# Side-chain chemistry at an antibody interface with SpaM

A helical surface that mixes greasy and charged side chains poses a double problem: a binder must cover the former without stranding the latter away from water or a partner. SpaM, a protein of the SPI-1 type III secretion system of Enterobacteriaceae, presents such a surface, with leucines and aromatic rings among lysines, arginines and glutamates. Here a series of antibody Fv variants is ranked against it, each compared with the best design so far, the current lead. All structures and binding outcomes are computed, and none is measured.

The target sequence is: MSLLHKVSRLKKNSELFRTRCEQRLHQLSRENAVLEASETSLNAQVDGLRQLLKTCQAEATVISPEQLRTLLRKQAVLRCKIQELRAQVQQLQTRRESLLKQSSEQQKKRNHFLRKEEAYDRWLCSRKKEMQRCALQRDETEQEENGNGKHYTAL

The starting design, and first lead, is: VH: QVQLQQSGPRLVRPSQTLSLTCAISGDSITSYGNAWSWIRQSPSRGLEWLGRTIRVSSWINDYAVSVKSRITVNPDTSRNQFTLQLNSVTPEDTALYYCARSSSEKPPYGHTFDYWGQGTLVTVSS VL: QSALTQPASVSGSPGQSITISCTGTSSNIGGYNYVSWYQQHPDKAPKVLLYETSKRPSGVSSRFSGSKSGNTASLTISGLQAEDQADYHCSSADSNERPVFGGGTKLTVL

The two are predicted to dock like this:
């Protein structure tokens, strides 16, 4: 197997691994977008429940004992729901932090393989240019051996 | 200035493994496009290229057909050196062994060996 | 059974010009411009004289010149001096870019 073929295979392998990293990065980006939308929705629900709680607290000027007991139960339910939603937001934030770390790791791997691709491609380009110069010199030599002072030179 | 310093045993028994080391100073073994070769010299065969390791992004090994089944050339980046291992030696492997450098990035081009080690005479005999 | 054929020895007197031949095949010397020449004094490592058939590295005397025609490369030493007494090796490479060497030529300065 020639050196050109060996290096060409190494370049193709590096391209494959880089592409796999890029696919994983796109997958992580899509997962984060879903979690971000869920977090935004949950935060909006929390804000709505806080507004309801505020309204319930203002209505506490009602004097009836029966009405007061009902209002206090309503306030307790609202506070419980707010706690539940905030716990869910915290779980989403933890998951998004994990996705961010995974994305950072994949980006480093992608950059590693990209640098390999560039090095192999630079080497291949240099070798192909040298082989082109050698082929041109051979053709010029054959023309000089066959021709009586007549030369066809493309350089 | 680039210098290649060889070391290793001078006597090896038949069927054993010949191991030689080439330490590099004045250059990095990881320089892009450098090739690090082993070449041997004997009265009956003259100079004979055995193999090389080439630094691109990774290491690419390339061996002469005559020794391909028995040879390994390994770089050691932490010590800035490279090694020859030649397995299953016979008295026909008795020769003066050289390490040598060539470069695709600087003249002289064309796989020309611009720096050589001092040589190590290795005798393979009982 | 060197891949490239050189004369075993050549000789010349001080001040003369001599030529050392190196014959290969269309697969190496004839097909590629990878011809190098090395000078080797006794108990010393080879030293490059020429590369790419005719190019001299920095510090090599212009008395050393090179050419090729077909499958044969030539090293010419003009103005021969006593210090030129040494072994001379040619090399080339094939389509796999693996180096090949000649058998070497002993130059004697009379």
């Amino acid at each position: 197997m020639s050196l050109l073929h060996k290096v060409s295979r190494l370049k193709k392998n590096s391209e494959l691994f880089r592409t796999r990293c890029e696919q994983r990065l796109h997958q992580l980006s899509r997962e984060n977008a879903v979690l971000e939308a869920s977090e935004t929705s949950l935060n909006a629900q929390v804000d709505g429940l806080r507004q309801l709680l505020k309204t319930c607290q203002a209505e506490a000027t009602v004097i009836s004992p029966e009405q007061l007991r009902t209002l206090l139960r309503k306030q307790a339910v609202l506070r419980c729901k707010i706690q539940e939603l905030r716990a869910q937001v915290q779980q989403l934030q933890t998951r998004r932090e994990s996705l961010l770390k995974q994305s950072s790791e994949q980006q480093k791997k992608r950059n590693h393989f990209l640098r390999k691709e560039e090095a192999y491609d630079r080497w291949l380009c240099s070798r192909k240019k040298e082989m082109q110069r050698c082929a041109l010199q051979r053709d010029e030599t054959e023309q000089e051996e066959n021709g009586n002072g007549k030369h066809y030179t493309a350089l | 200035q680039v210098q290649l310093q060889q070391s290793g045993p001078r006597l090896v028994r038949p069927s054993q493994t010949l191991s030689l080391t080439c330490a590099i100073s004045g250059d990095s073994i990881t320089s892009y496009g450098n090739a690090w070769s082993w070449i041997r010299q004997s009265p009956s065969r003259g100079l004979e290229w055995l193999g090389r390791t080439i630094r691109v992004s990774s290491w690419i090994n390339d061996y002469a057909v005559s020794v391909k089944s028995r040879i390994t050339v390994n770089p050691d980046t932490s010590r800035n050196q490279f090694t020859l291992q030649l397995n299953s030696v016979t008295p026909e492997d008795t020769a003066l062994y050289y390490c040598a450098r060539s470069s695709s990035e600087k003249p002289p081009y064309g796989h020309t060996f611009d720096y050589w080690g001092q040589g190590t005479l290795v005798t393979v005999s009982s | 059974q060197s891949a490239l054929t050189q004369p075993a020895s050549v000789s010349g007197s001080p001040g003369q010009s001599i030529t050392i031949s190196c014959t290969g095949t269309s697969s190496n010397i004839g097909g590629y411009n990878y011809v190098s020449w090395y000078q080797q004094h006794p108990d010393k490592a080879p030293k490059v004289l020429l590369y790419e058939t005719s190019k001299r590295p920095s510090g090599v005397s212009s008395r050393f010149s090179g050419s090729k025609s077909g499958n044969t490369a030539s090293l010419t030493i003009s103005g021969l001096q006593a210090e030129d007494q040494a072994d001379y090796h040619c090399s080339s490479a094939d389509s796999n870019e693996r180096p090949v060497f000649g058998g070497g030529t002993k130059l004697t300065v009379l």

The prefixes H: and L: mark the antibody's heavy and light chains, and unprefixed residues belong to the target. Numbering is sequential along each chain.

## The light chain beside R127 and the target's N-terminus

For the L:Y34E design, the predicted affinity declines. In the lead, this CDR-L1 tyrosine hydrogen-bonds to R127 and rests against E130 and C134, whereas the glutamate design cannot be placed reliably on the target. An acid might pair with R127, but losing the ring and bringing negative charge near E130 plausibly cost more.

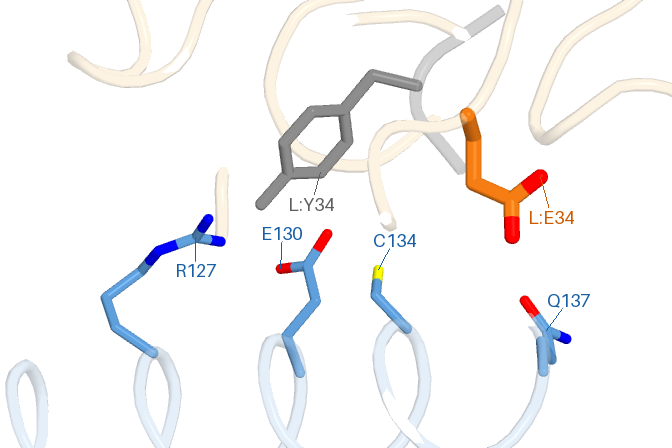
L:Y34E is overlaid on the earlier pose, with the old side chain in gray, the new one in orange and target residues R127, E130, C134 and Q137 in blue. Throughout, dashed lines are the polar contacts of just the one model drawn; the text counts only contacts that most of the models share.

Taken alone, L:E97Y is predicted to bind less tightly than the current lead. The CDR-L3 glutamate forms a salt bridge with R127, and with tyrosine no dependable binding geometry emerges. Either the missing charge or the added bulk could be responsible.

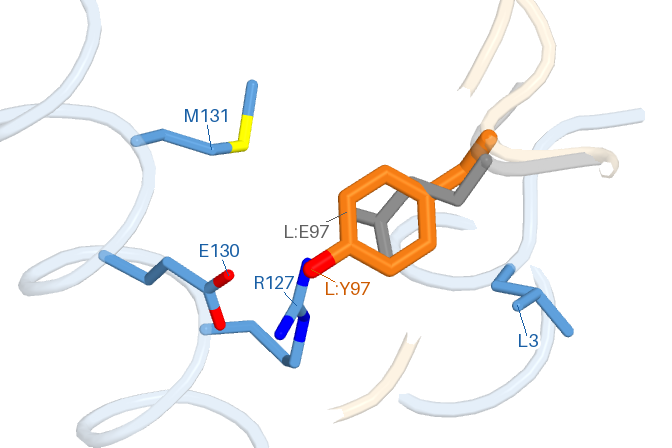
L:E97Y is superimposed on the earlier pose beside target residues L3, R127, E130 and M131.

The edit under evaluation is L:N96F, and the resulting design is a looser binder in the prediction. This CDR-L3 asparagine only grazes target residues S2 and L3, and the phenylalanine design has no well-defined placement. Sparse contact need not mean a vacant pocket, and a small polar residue may simply fit this edge better.

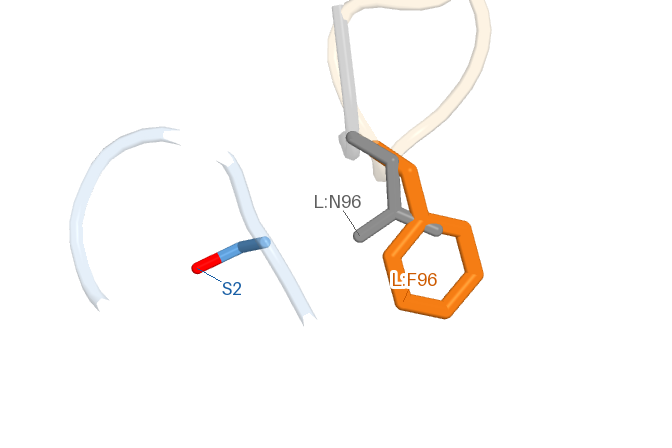
L:N96F is shown on the earlier pose with target residue S2.

## CDR-H2 against the target helices

The computed verdict on H:V56Y is reduced binding. Valine sits against the rings of Y120 and W123, while the tyrosine design yields no trustworthy complex. A compact hydrocarbon suits these aromatic faces, and another ring may be too large for the space.

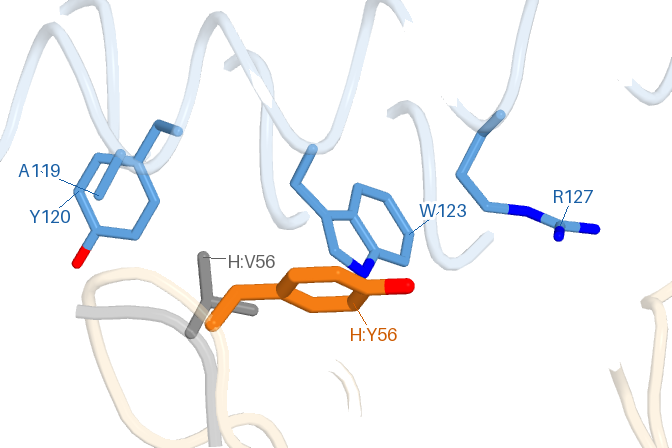
H:V56Y is overlaid on the earlier pose among target residues A119, Y120, W123 and R127.

The binder receives H:S58L, and the predicted outcome is a decline in binding. Serine hydrogen-bonds to Y120, but with leucine the antibody's position is uncertain. A leucine side chain cannot make that bond, which suggests that the tyrosine hydroxyl needs a polar neighbour here.

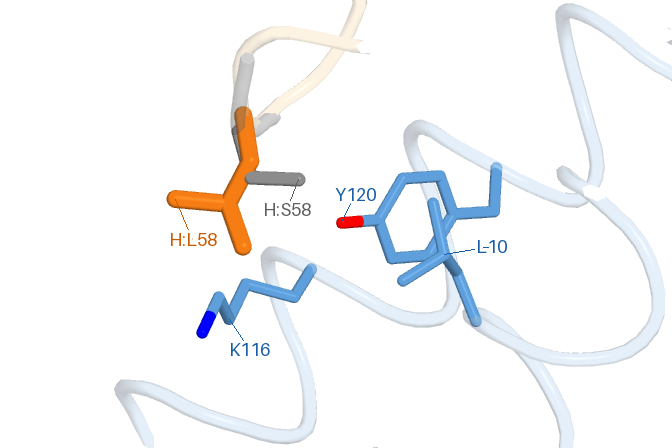
H:S58L appears with target residues L10, K116 and Y120.

For the H:I54D/H:S104V design, the modelled affinity falls. In the lead, H:I54 lies against the target's L3, and H:S104 of CDR-H3 brushes W123. The new contacts cannot be assigned with confidence. Placing a carboxylate against leucine is a likely penalty, although the effects of the two edits cannot be separated.

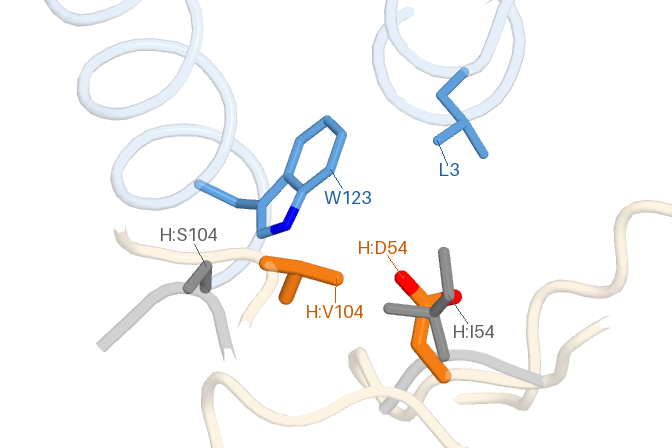
H:I54D/H:S104V is superimposed on the earlier pose near target residues L3 and W123.

On its own, H:I60D is expected to bind less tightly than the current lead. Isoleucine covers K6, V7 and L10, and the aspartate design settles into no convincing arrangement. Although K6 offers a positive charge, its stem and its neighbours are hydrocarbon, probably poor compensation for stripping water from an acid.

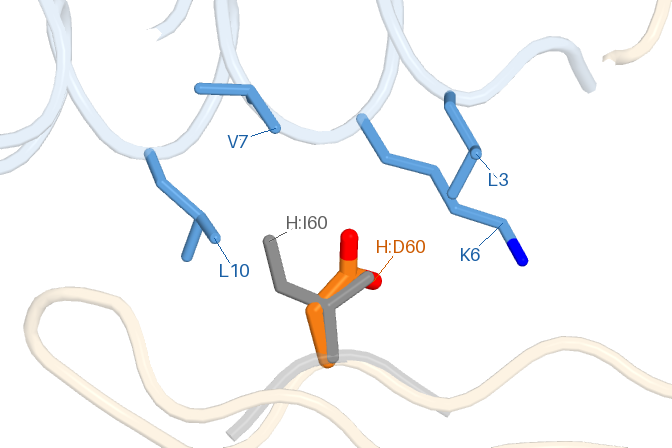
H:I60D is shown on the earlier pose with target residues L3, K6, V7 and L10.

With H:V56K under evaluation, the result is a looser predicted binder. The valine's packing against Y120 and W123 gives way to a complex too uncertain to interpret. Lysine can associate with aromatic rings, but this result and the tyrosine result together suggest a preference for compact, nonpolar side chains. None of the edits so far is retained.

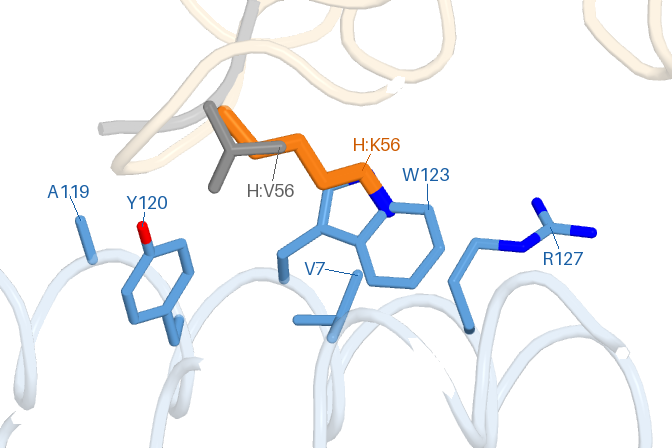
H:V56K is overlaid on the earlier pose beside target residues V7, A119, Y120, W123 and R127.

## CDR-H3 and CDR-L1 along the stretch from W123 to C134

The verdict on H:G110F is greatly improved predicted binding. The CDR-H3 glycine makes only glancing contact with E130, whereas phenylalanine packs against the target's L3, W123 and R127. The ring appears to fill a space between two target segments, where a leucine, an indole and an arginine all offer surfaces suited to an aromatic group. Elsewhere, L:E52 gains contact with C134, and the backbone of L:G70 loses a hydrogen bond to E145. This design becomes the current lead.

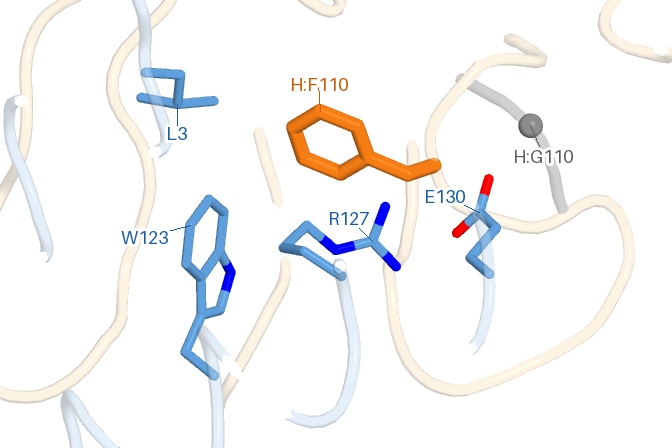
H:G110F is shown with target residues L3, W123, R127 and E130, the old binder laid onto the new pose.

The edit L:N33V is made to this lead, and computed binding declines. The CDR-L1 asparagine touches C134 and shares a backbone-to-backbone hydrogen bond with it. Valine keeps no persistent target contact, and the antibody sits differently. Even a backbone bond can depend on the side chain, and a β-branched valine may disfavour the loop shape that asparagine allows. The edit is dropped.

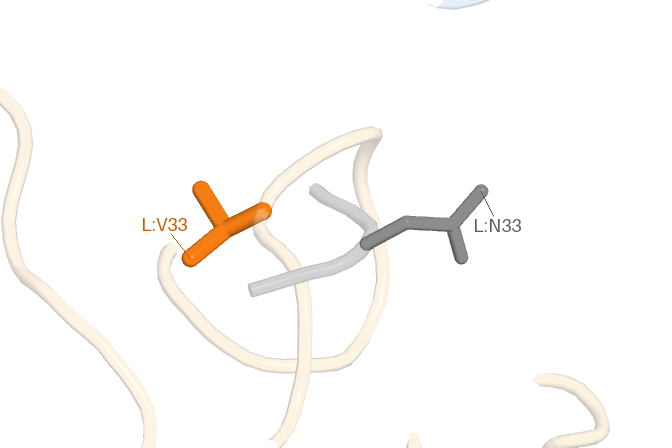
L:N33V is shown with the old binder laid onto the new pose and no target residue near enough to draw.

## The heavy chain around L10, Y120 and W123

For the H:I60L design, the predicted affinity declines. In the current lead, isoleucine packs against L10, but leucine only skims V7 and L10. Because the two are isomers of similar hydrophobicity, the position of the branch probably matters. Together with the aspartate result, this points to a need for both nonpolar character and a particular shape, and isoleucine stays.

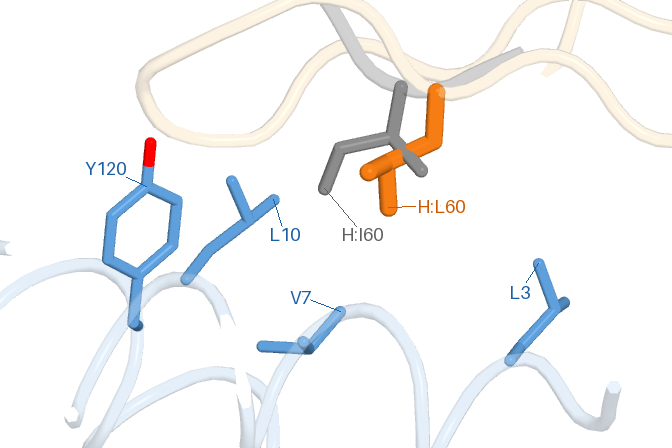
H:I60L appears among target residues L3, V7, L10 and Y120.

Taken alone, H:S58E is predicted to bind more tightly than the current lead. Glutamate preserves the hydrogen bond that serine makes to Y120, which leucine could not supply. Meanwhile, H:E105 and the backbone of H:S104 gain hydrogen bonds to S126, and L:R98 no longer lies close to the like charge of K6. The benefit may come from these distant adjustments or from placing an acid near a basic surface, since the retained bond alone does not explain it. The edit joins H:G110F in the lead.

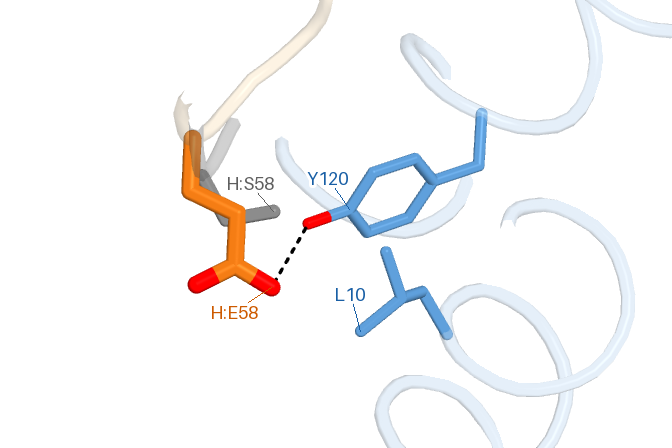
H:S58E is drawn beside target residues L10 and Y120.

The pair under evaluation is H:Y32D/L:P57I, and the design is modelled as about as tight a binder as the current lead. The CDR-H1 tyrosine lies against A119, R122 and W123 and hydrogen-bonds to the backbone of A119 and W123. Aspartate has no lasting target contact, and neither does L:P57 or its replacement in CDR-L2. H:E105 also loses its bonds to R122 and S126, and H:F110 its contact with W123, while H:R52, H:I60 and H:D62 gain packing against the target's L3. Those gains may offset the losses, but the contacts do not clearly explain the tie. Neither edit is kept.

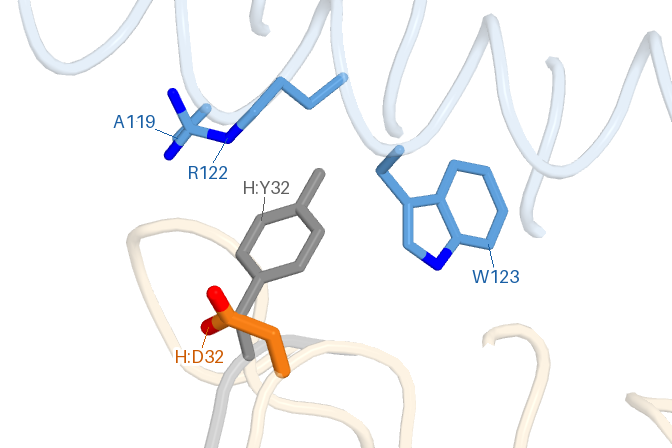
H:Y32D is drawn with target residues A119, R122 and W123.

The computed verdict on H:V56I is essentially unchanged binding. Isoleucine keeps the valine's contacts with A119, Y120 and W123 and also reaches V7, while L:E97 loses its salt bridge with R127. The site seems to tolerate a slightly larger aliphatic group without rewarding it, so the lead retains valine.

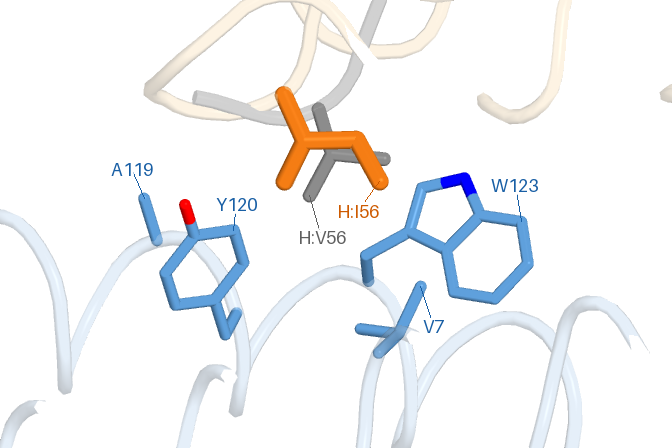
H:V56I appears with target residues V7, A119, Y120 and W123.

The binder receives H:Y32F/H:S57A, and the predicted outcome is an improvement. Phenylalanine gives up the tyrosine's hydrogen bonds but still covers A119, R122 and W123, and alanine, like serine, rests against K116 and Y120. The backbone of H:G33 gains a hydrogen bond to W123, and H:S104 exchanges its bond to S126 for bonding to R127, which loses its links to H:H111 and L:E97. Each edit removes a hydroxyl while preserving packing, which may lower the cost of shedding water. Neither can be credited separately, and both are carried forward.

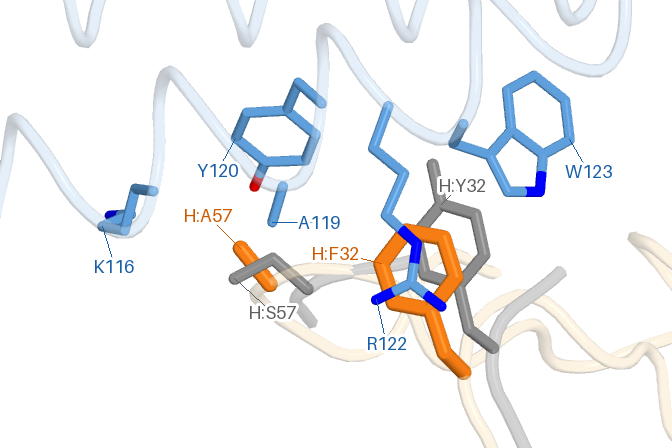
H:Y32F/H:S57A is shown among target residues K116, A119, Y120, R122 and W123.

## The assembled interface

The best design overall carries H:Y32F/H:S57A/H:S58E/H:G110F and an unchanged light chain. Its predicted binding is far better than that of the start, and its interface is modelled with moderate confidence.

Its sequence is: VH: QVQLQQSGPRLVRPSQTLSLTCAISGDSITSFGNAWSWIRQSPSRGLEWLGRTIRVAEWINDYAVSVKSRITVNPDTSRNQFTLQLNSVTPEDTALYYCARSSSEKPPYFHTFDYWGQGTLVTVSS VL: QSALTQPASVSGSPGQSITISCTGTSSNIGGYNYVSWYQQHPDKAPKVLLYETSKRPSGVSSRFSGSKSGNTASLTISGLQAEDQADYHCSSADSNERPVFGGGTKLTVL

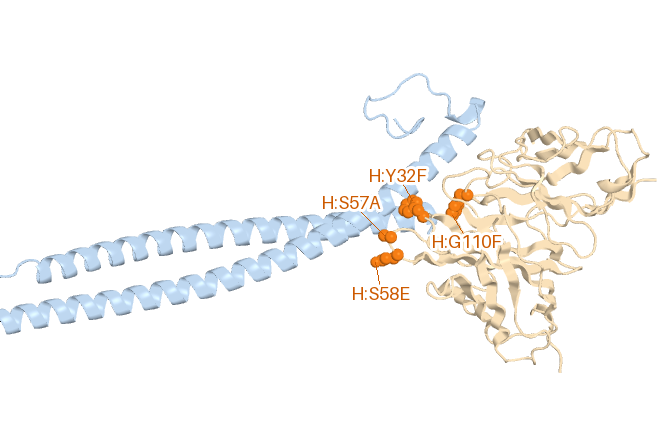
The whole final complex shows the target in pale blue and the binder in pale orange, with the side chains of H:Y32F/H:S57A/H:S58E/H:G110F as orange spheres.

The predictions favour a nonpolar heavy-chain core spanning the target's N-terminal helix and the face bearing Y120 and W123. The clearest gain comes from the aromatic ring of H:F110, which touches L3, W123 and R127 together. Around it, the preferred residues are aliphatic: H:V56 or isoleucine against the target's rings, H:I60 against L10 and, on less direct evidence, H:I54 against L3. H:F32 and H:A57 are favoured as a pair, although the tie involving H:Y32D suggests that a ring there is not indispensable.

At the rim, the predictions favour polar partners. H:E58 hydrogen-bonds to Y120 and, in the final model, forms a salt bridge with K116, while H:S104 and H:E105 engage R127, R122 and S126. The light chain fares best with L:N33 and L:Y34 kept against C134, and L:N96 and L:E97 beside the target's N-terminus. The changes to avoid are charges in the aliphatic core, aromatic replacements for H:V56, L:N96 or L:E97, an acid in place of L:Y34, nonpolar replacements for H:E58 or L:N33, and even a shifted branch at H:I60.